Substitutions in a nanobody against a HigA antidote protein

The target is a bacterial addiction module antidote protein of the HigA family.

Target sequence: MHIPANRPPTHPGKILKEEFLILMGITQQELANQLKMSYQRISEIVNEKRGISESTALRLAKFFDTSVEFWFNLQRACNLYYAQKKNLKY

Starting nanobody, numbered sequentially along the chain: QVQLVESGGGLVQPRGSLRLSCAASGFISSLRAVSWYRQAPGKEREMVSTILIRNDFKNYSDSVKGRFTISRDNAKNTVYLHMNSLKPEDTAVYYCNAKSFRYQPWGQGTQVTVSS

Predicted starting complex, target first:
């Protein structure tokens, strides 16, 4: 497992926005409708204010035909980066 | 390896119709998505329509909604773009592209020209 030492890993919301939504022309509102999720929750994920839960990862994987691990591993990298950063002391 | 070949372009009158084909050398059922893009002279390539293969979800850019329809025929390994109510602004080279392989070639495209 590779976690960048000096910068946070790419947030899964950025991947969702740039590699899926923009590339395929899907709006955040349309994604929210298709996933049966609130627009606010999708917007927060895309704007990197909220992580991807296990439930969200399952919905994304089903809709986009990815593996669940694709989304889960992106989120896990972020989680480990910030957990590691919190454990650093003087 | 899957190859995609676009065909069906041509010269058409305004308000006319045209069907583009994107034929795959392998099974389209193994692809995640197929998208149509277009590029007019002097402009950047833009997304026109996308179909997600597993769930048949279809999406369109605002400039073509209501006029274009994307569809597929798994038996023929082909994705279609049905273009209706064509306008001069639709003049472009149209390309298809598949998502699911690290090798995702762009063909030479098929020219659509809407006259007058």
């Amino acid at each position: 497992m590779h976690i960048p030492a000096n910068r946070p890993p790419t947030h899964p919301g950025k991947i969702l926005k740039e590699e899926f939504l923009i590339l395929m022309g899907i709006t955040q509102q349309e994604l929210a409708n298709q996933l049966k999720m609130s627009y606010q929750r999708i917007s927060e994920i895309v704007n990197e204010k909220r992580g991807i839960s296990e439930s969200t990862a399952l919905r994304l994987a089903k809709f986009f035909d990815t593996s669940v691990e694709f989304w889960f591993n992106l989120q896990r990298a972020c989680n480990l980066y910030y957990a590691q950063k919190k454990n650093l002391k003087y | 390896q899957v190859q995609l070949v676009e065909s069906g372009g041509g010269l058409v009158q305004p308000r006319g119709s045209l069907r583009l084909s994107c034929a795959a050398s392998g099974f389209i059922s193994s692809l995640r998505a197929v998208s149509w893009y277009r590029q007019a002279p002097g402009k950047e390539r833009e997304m026109v329509s996308t179909i997600l293969i597993r769930n048949d979800f279809k999406n369109y850019s605002d400039s073509v909604k209501g006029r274009f329809t994307i569809s597929r025929d798994n038996a023929k390994n082909t994705v279609y773009l049905h273009m209706n109510s064509l306008k001069p602004e639709d003049t472009a080279v149209y390309y298809c592209n598949a998502k699911s392989f690290r090798y995702q070639p762009w063909g030479q495209g098929t020219q659509v020209t809407v006259s007058s």

All structures and effects on binding described here come from computation, not experiment.

1. Arg54Lys/Phe57Tyr, both in CDR2, is predicted to improve binding. Lys54 keeps the arginine's packing and salt bridge with the target's Asp65. Tyr57 lies against target residues Ile26, Glu30, Gln34 and Phe63, as the phenylalanine did, but adds a hydrogen bond to Glu30. That bond is a plausible source of the gain, though the two substitutions are not separated. This design becomes the parent.

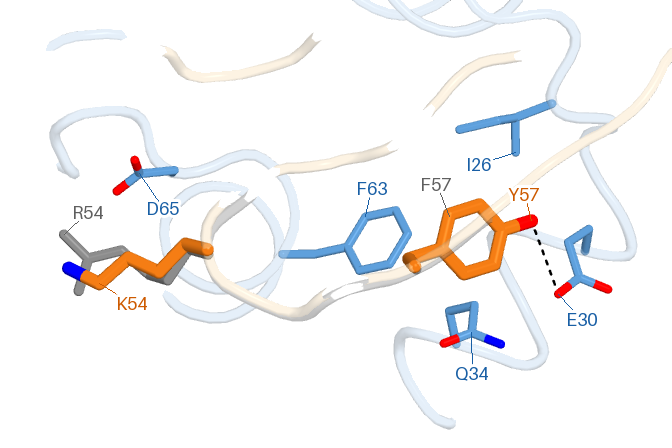
Arg54Lys/Phe57Tyr, with old side chains in gray, new ones in orange, and target residues Ile26, Glu30, Gln34, Phe63 and Asp65 in blue. In every panel, a dashed line is a polar contact in that particular model; the description keeps to bonds found in a majority of the models.

2. Arg32Ile/Tyr57Ser is predicted to impair binding severely. In the parent, Arg32 of CDR1 hydrogen-bonds to the target backbone at Phe64 and Asp65 and rests against Phe64 and Thr66. Isoleucine has no side-chain donor, and serine is too small to replace the ring at 57. The variant cannot be placed reliably on the target, and the parent stays.

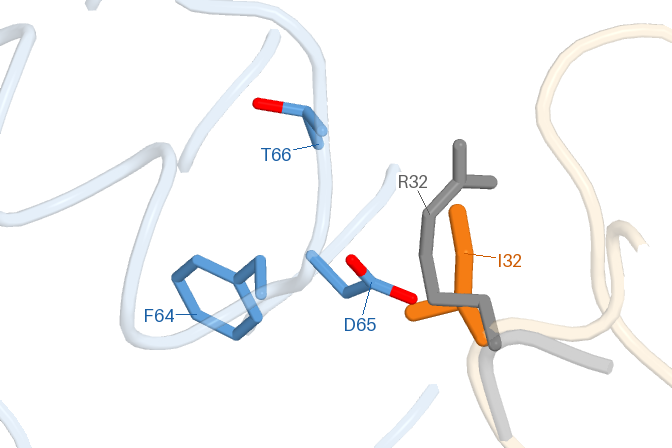
Arg32Ile, overlaid on the parent's pose, with target Phe64, Asp65 and Thr66.

3. With Ser35Gly/Tyr57Phe, the prediction is impaired binding. Phe57 covers the same four target residues but loses the bond to Glu30, while glycine gives up the faint touch of CDR1's Ser35 on target Leu23. This fits a useful role for the tyrosine hydroxyl, although the glycine may share the blame. Neither is kept.

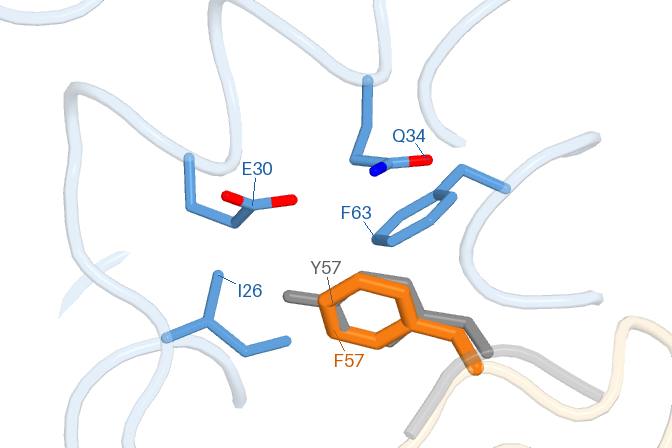
Tyr57Phe beside target Ile26, Glu30, Gln34 and Phe63.

4. Leu52Lys/Asn55Phe/Tyr57Arg is predicted to impair binding greatly and is discarded. In the parent's CDR2, Leu52 sits against the target's Met24 and Phe63, and Asn55 hydrogen-bonds to the Phe63 backbone. The substitutions bring two charges to a largely hydrophobic patch and remove that bonding amide. No dependable complex emerges, so the damage cannot be apportioned.

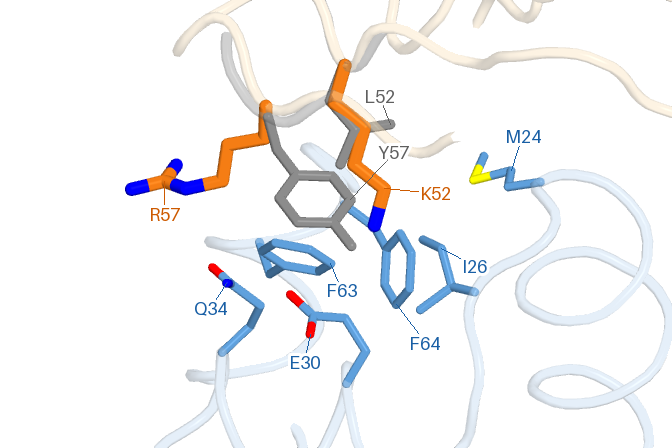
Leu52Lys and Tyr57Arg on the parent's pose, near target Met24, Ile26, Glu30 and Phe63.

5. For Arg32Met/Tyr57Trp, binding is predicted to be heavily impaired, so the parent stands. Trp57 keeps the tyrosine's packing partners but not its hydrogen bond, and Met32 exchanges the arginine's contacts for packing on target Phe20. The binder's Ala33 and Phe101 gain contacts with target Met24 and Phe70, respectively, but Met47, Leu52 and Asn59 all lose theirs with Met24. The nanobody seems to shift, and the new packing does not compensate.

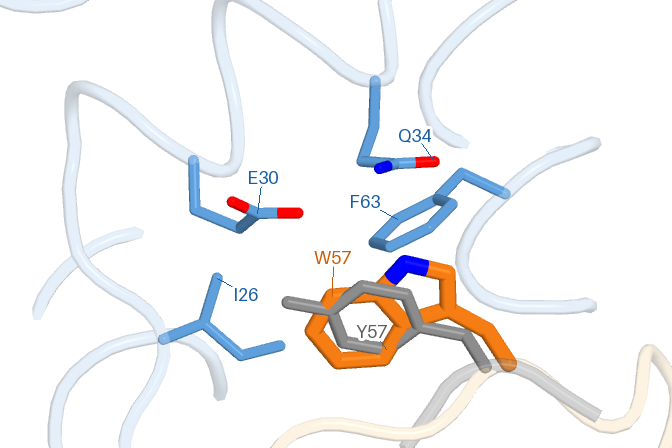
Tyr57Trp against target Ile26, Glu30, Gln34 and Phe63.

6. Lys54Ile/Asn59Leu is predicted to impair binding sharply and is not retained. Lys54 supplied the salt bridge to the target's Asp65, and Asn59, also in CDR2, bonded to the target backbone at Met24 and Gly25. Aliphatic side chains can do neither job, which may be why the binding mode becomes uncertain.

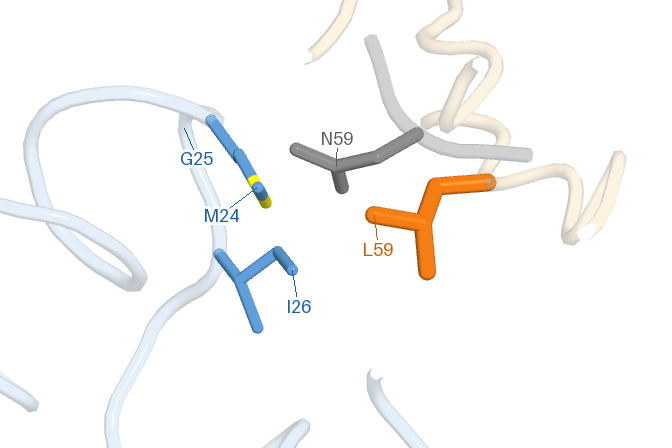
Asn59Leu near target Met24, Gly25 and Ile26.

7. A large impairment of binding is predicted for Leu52Gly/Asn55Leu. Glycine removes the side chain that covered target Met24 and Phe63, and may loosen CDR2. Leucine at 55 is about the size of asparagine but has no amide to offer the target's Phe63 backbone. There is no trustworthy pose, and the parent is unchanged.

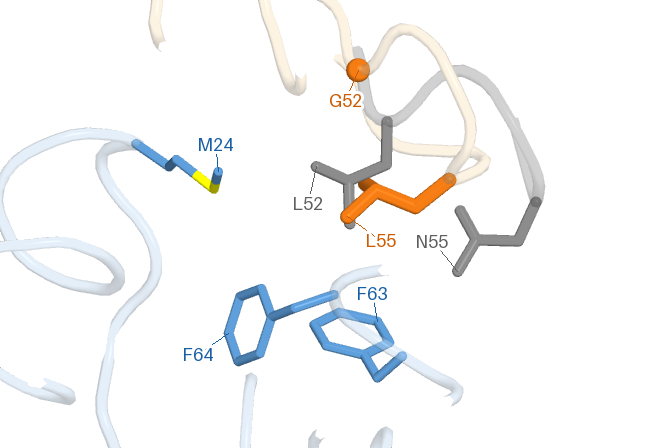
Leu52Gly/Asn55Leu with target Met24, Phe63 and Phe64.

8. Ser35Gly/Tyr57Ile is predicted to impair binding severely and is dropped. No convincing complex forms. The same glycine accompanied Phe57 in step 3, where the pose survived and the penalty was smaller, so the extra loss points to isoleucine. A short, branched side chain probably cannot span target Ile26, Glu30, Gln34 and Phe63 as a flat ring does.

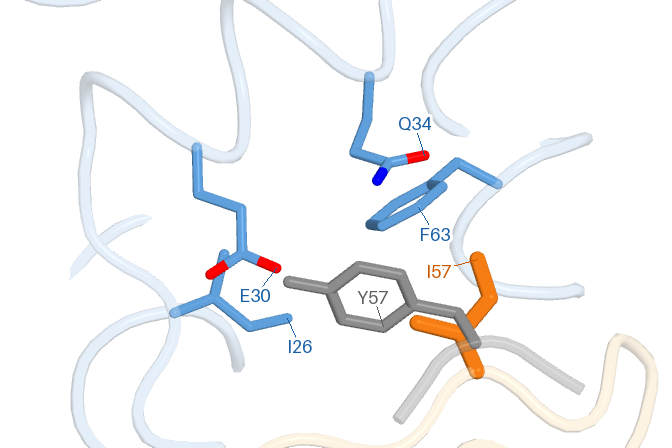
Tyr57Ile with target Ile26, Glu30, Gln34 and Phe63.

9. Ala33Met/Lys99Tyr is predicted to impair binding, leaving the parent in place. Met33, in CDR1, packs on target Met24, which alanine only grazed. In CDR3, Lys99 lay against both Leu23 and Met24 of the target, whereas tyrosine contacts only Leu23. The binder's Phe101 picks up target Phe70, but Arg32 loses its packing and hydrogen bond with target Phe64. The added bulk may displace neighbouring contacts.

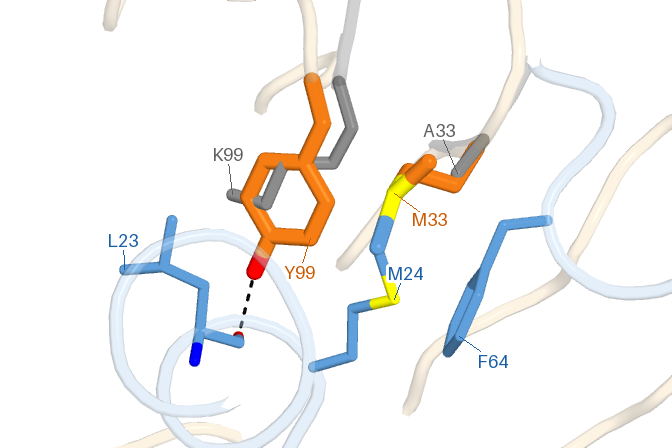
Ala33Met/Lys99Tyr beside target Leu23, Met24 and Phe64.

10. Binding is predicted to be impaired by Arg32Gln/Asn59Ile, which is set aside. Of the arginine's contacts, Gln32 retains only the bond to the target's Asp65 backbone. Ile59 trades two backbone hydrogen bonds for packing on target Gly25 and Ile26. Elsewhere, the binder's Tyr57 loses Ile26, and Lys99 loses target Leu23 while gaining Phe20. Hydrophobic contact appears to be a poor exchange for these polar bonds.

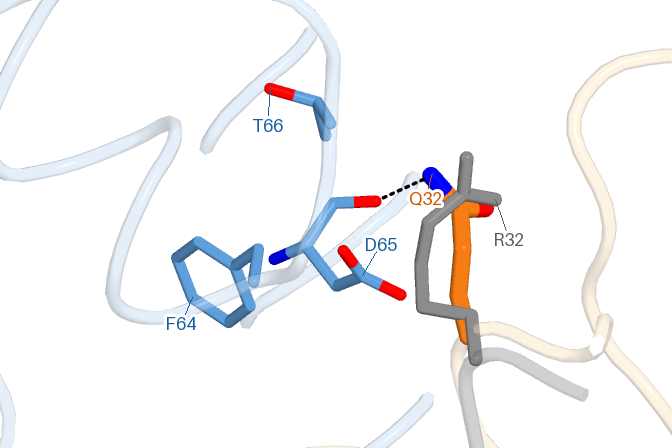
Arg32Gln near target Phe64, Asp65 and Thr66.

11. Leu52Arg/Lys54Arg/Tyr57Leu is predicted to impair binding greatly, and the parent remains. The pose is unreliable. Arg54 formed the salt bridge with target Asp65 in the starting design, so it is the least likely culprit. Suspicion falls instead on a charge facing the target's Met24 and Phe63, and on the loss of the ring and hydroxyl at 57.

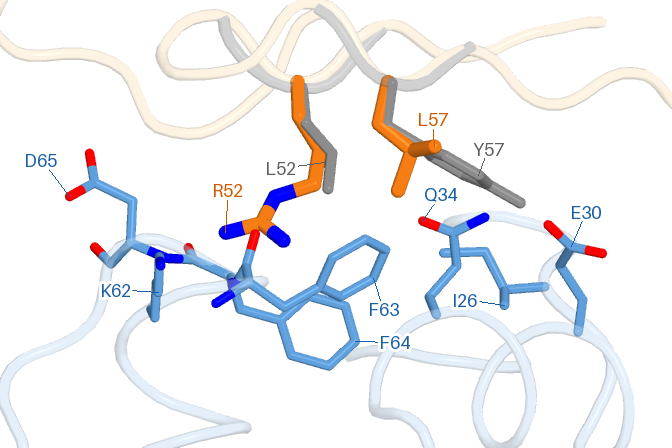
Leu52Arg and Tyr57Leu on the parent's pose, with target residues including Ile26, Glu30, Phe63 and Asp65.

12. With Arg32Lys/Leu52Ser/Tyr57Lys, binding is predicted to be severely impaired. Lysine keeps the charge at 32 but lacks the broad guanidinium group suited to bonding with neighbouring backbone carbonyls. Ser52 and Lys57 remove much of the hydrophobic cover for target Phe63. Without a credible pose, these effects cannot be disentangled, and none of the three is kept.

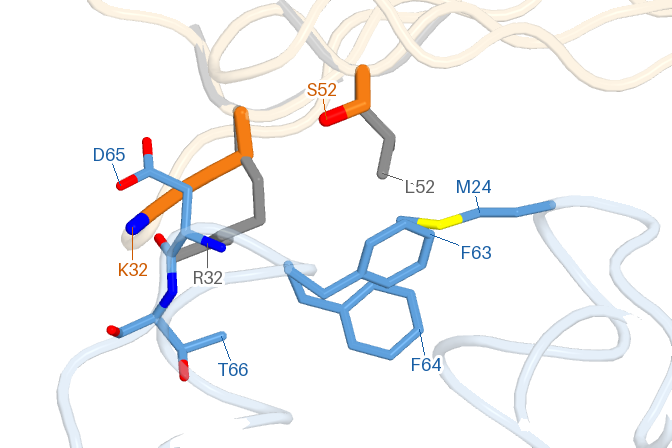
Arg32Lys and Leu52Ser, superposed on the parent's pose, with target Met24, Phe63, Phe64, Asp65 and Thr66.

13. Val34Ile/Tyr103Gly is predicted to impair binding and is not adopted. Neither position, in CDR1 and CDR3 respectively, touches the target consistently before or after. The binder's Arg32 does lose its packing and hydrogen bond with target Phe64. An indirect effect on loop shape is possible, but the contacts do not establish the cause.

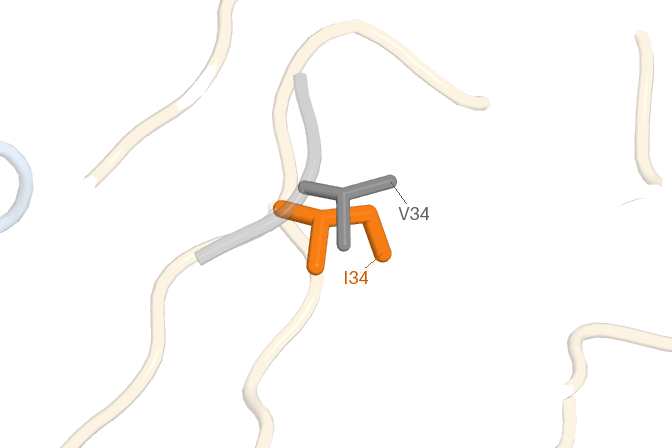
Val34Ile, with no target residue close enough to show.

14. Arg32Trp/Leu52Val/Asn59Ser is predicted to impair binding heavily, so the parent holds. Tryptophan puts a rigid ring where arginine reached the target backbone. Valine and serine preserve the general chemistry of their positions but are shorter, and may fall short of target Met24 and its neighbours. The complex is too uncertain to tell which matters most.

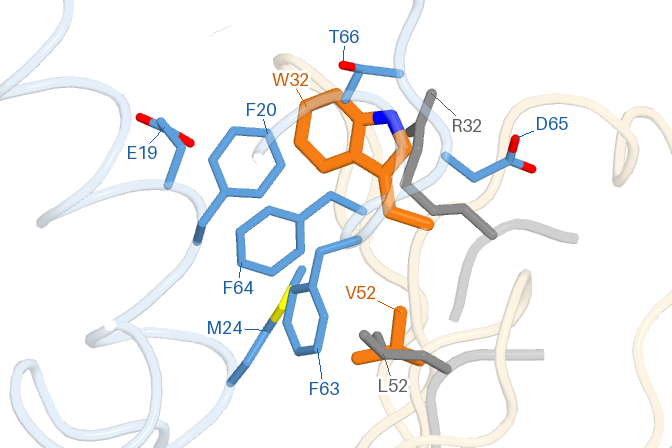
Arg32Trp and Leu52Val among target residues including Phe20, Met24, Phe63 and Asp65.

15. Lys99His/Arg102Tyr, both in CDR3, is predicted to improve binding. His99 retains the lysine's packing on target Leu23 and Met24, and a compact, largely neutral ring may suit these hydrophobic residues better. Position 102 makes no persistent contact as either residue, but neighbouring Phe101 now packs on target Phe20 and Phe70. Either substitution could be responsible, and both pass into the new parent.

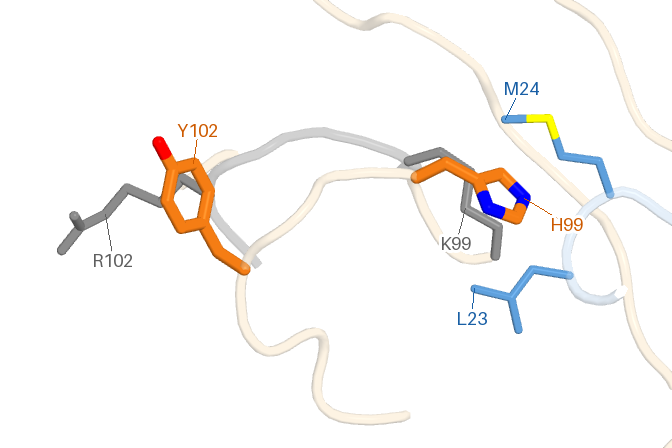
Lys99His/Arg102Tyr with target Leu23 and Met24.

16. For Ala33Gly/Phe101Arg/Gln104Glu, the prediction is improved binding. Gly33 gives up a marginal touch on target Met24, Arg101 loses the phenylalanine's packing on target Phe20 and Phe70, and CDR3 position 104 has no lasting contact either way. The contacts do not explain the gain, though the Phe101 packing is evidently dispensable here. This variant becomes the parent.

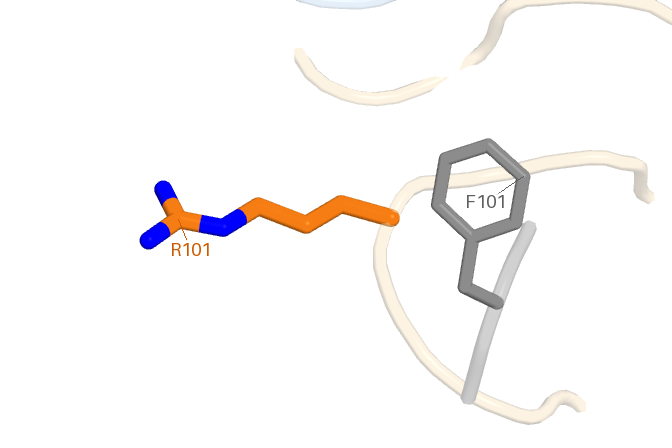
Phe101Arg, with the earlier binder laid onto the new pose and no target residue near enough to draw.

17. Ser35Asn/Leu52Met is predicted to impair binding greatly and is not carried forward. Asn35, like serine, only brushes target Leu23 and Met24, while Met52 keeps the leucine's partners and adds target Phe64. However, the binder's Thr50 loses its hydrogen bond to the target's Met24 backbone, Lys54 loses its salt bridge, and His99 loses target Leu23 while gaining Phe20. Slightly larger side chains may be enough to unsettle the surrounding polar contacts.

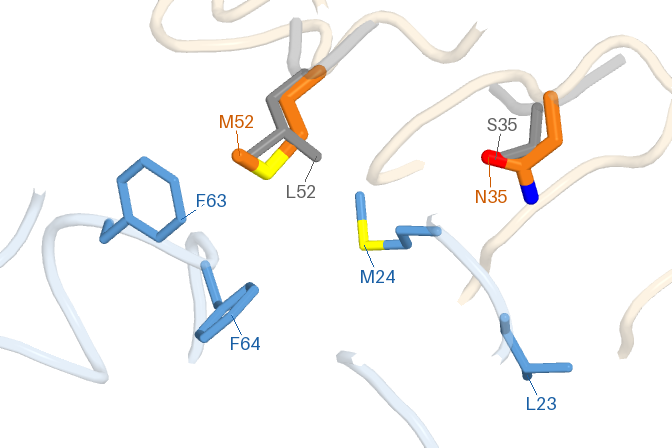
Ser35Asn/Leu52Met beside target Leu23, Met24, Phe63 and Phe64.

18. Arg32Val/Leu52Gln is predicted to impair binding severely and is discarded. In this parent, Arg32 bonds to the target's Asp65 backbone and packs on Asp65 and Thr66. Valine lacks both the reach and the donors, and glutamine brings a polar amide to target Met24 and Phe63. Either could explain why no reliable pose is found.

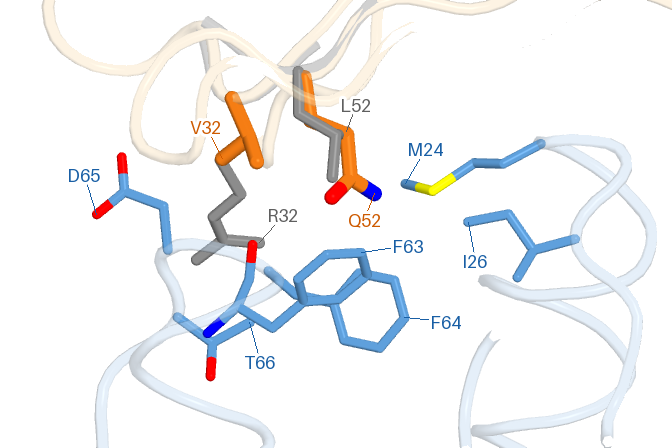
Arg32Val/Leu52Gln on the parent's pose, with target Met24, Phe63, Asp65 and Thr66 among those shown.

The best design is that of step 16, carrying Ala33Gly/Arg54Lys/Phe57Tyr/Lys99His/Phe101Arg/Arg102Tyr/Gln104Glu. It is predicted to bind far better than the starting nanobody, through a confidently modelled interface.

Final sequence: QVQLVESGGGLVQPRGSLRLSCAASGFISSLRGVSWYRQAPGKEREMVSTILIKNDYKNYSDSVKGRFTISRDNAKNTVYLHMNSLKPEDTAVYYCNAHSRYYEPWGQGTQVTVSS

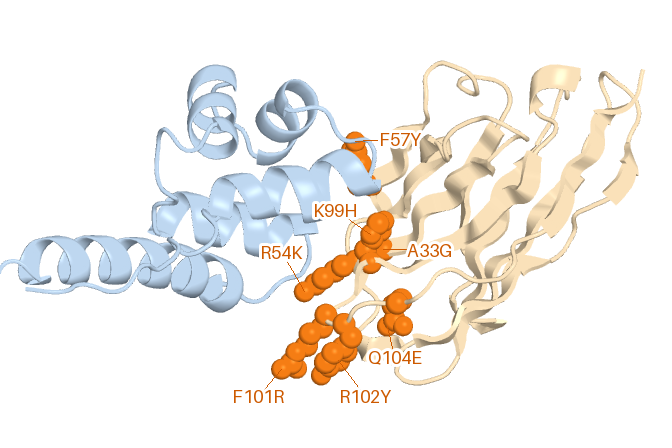
The final complex, with the target in pale blue, the binder in pale orange, and side chains that differ from the start as orange spheres.

The predictions favor a binder that covers the target's helical residues Leu23, Met24 and Phe63 while hydrogen-bonding to the backbone around them. The packing comes from the binder's Leu52, framework Met47 and a compact His99. Position 57 is best served by tyrosine, whose ring spans target Ile26, Glu30, Gln34 and Phe63 and which also bonds to Glu30.

The backbone bonds call for polar side chains of the right reach: binder Tyr37 to target Leu23, Thr50 to Met24, Asn59 to Met24 and Gly25, Asn55 to Phe63, and Arg32 to Asp65. A positive residue at binder position 54 pairs with the Asp65 side chain.

The predictions disfavor replacing Arg32 or Leu52, losing the ring at 57, or putting hydrophobic residues at 54, 55 or 59, although these were all tested in combination with other substitutions. Extra packing does not appear to repay lost hydrogen bonds or a lost salt bridge.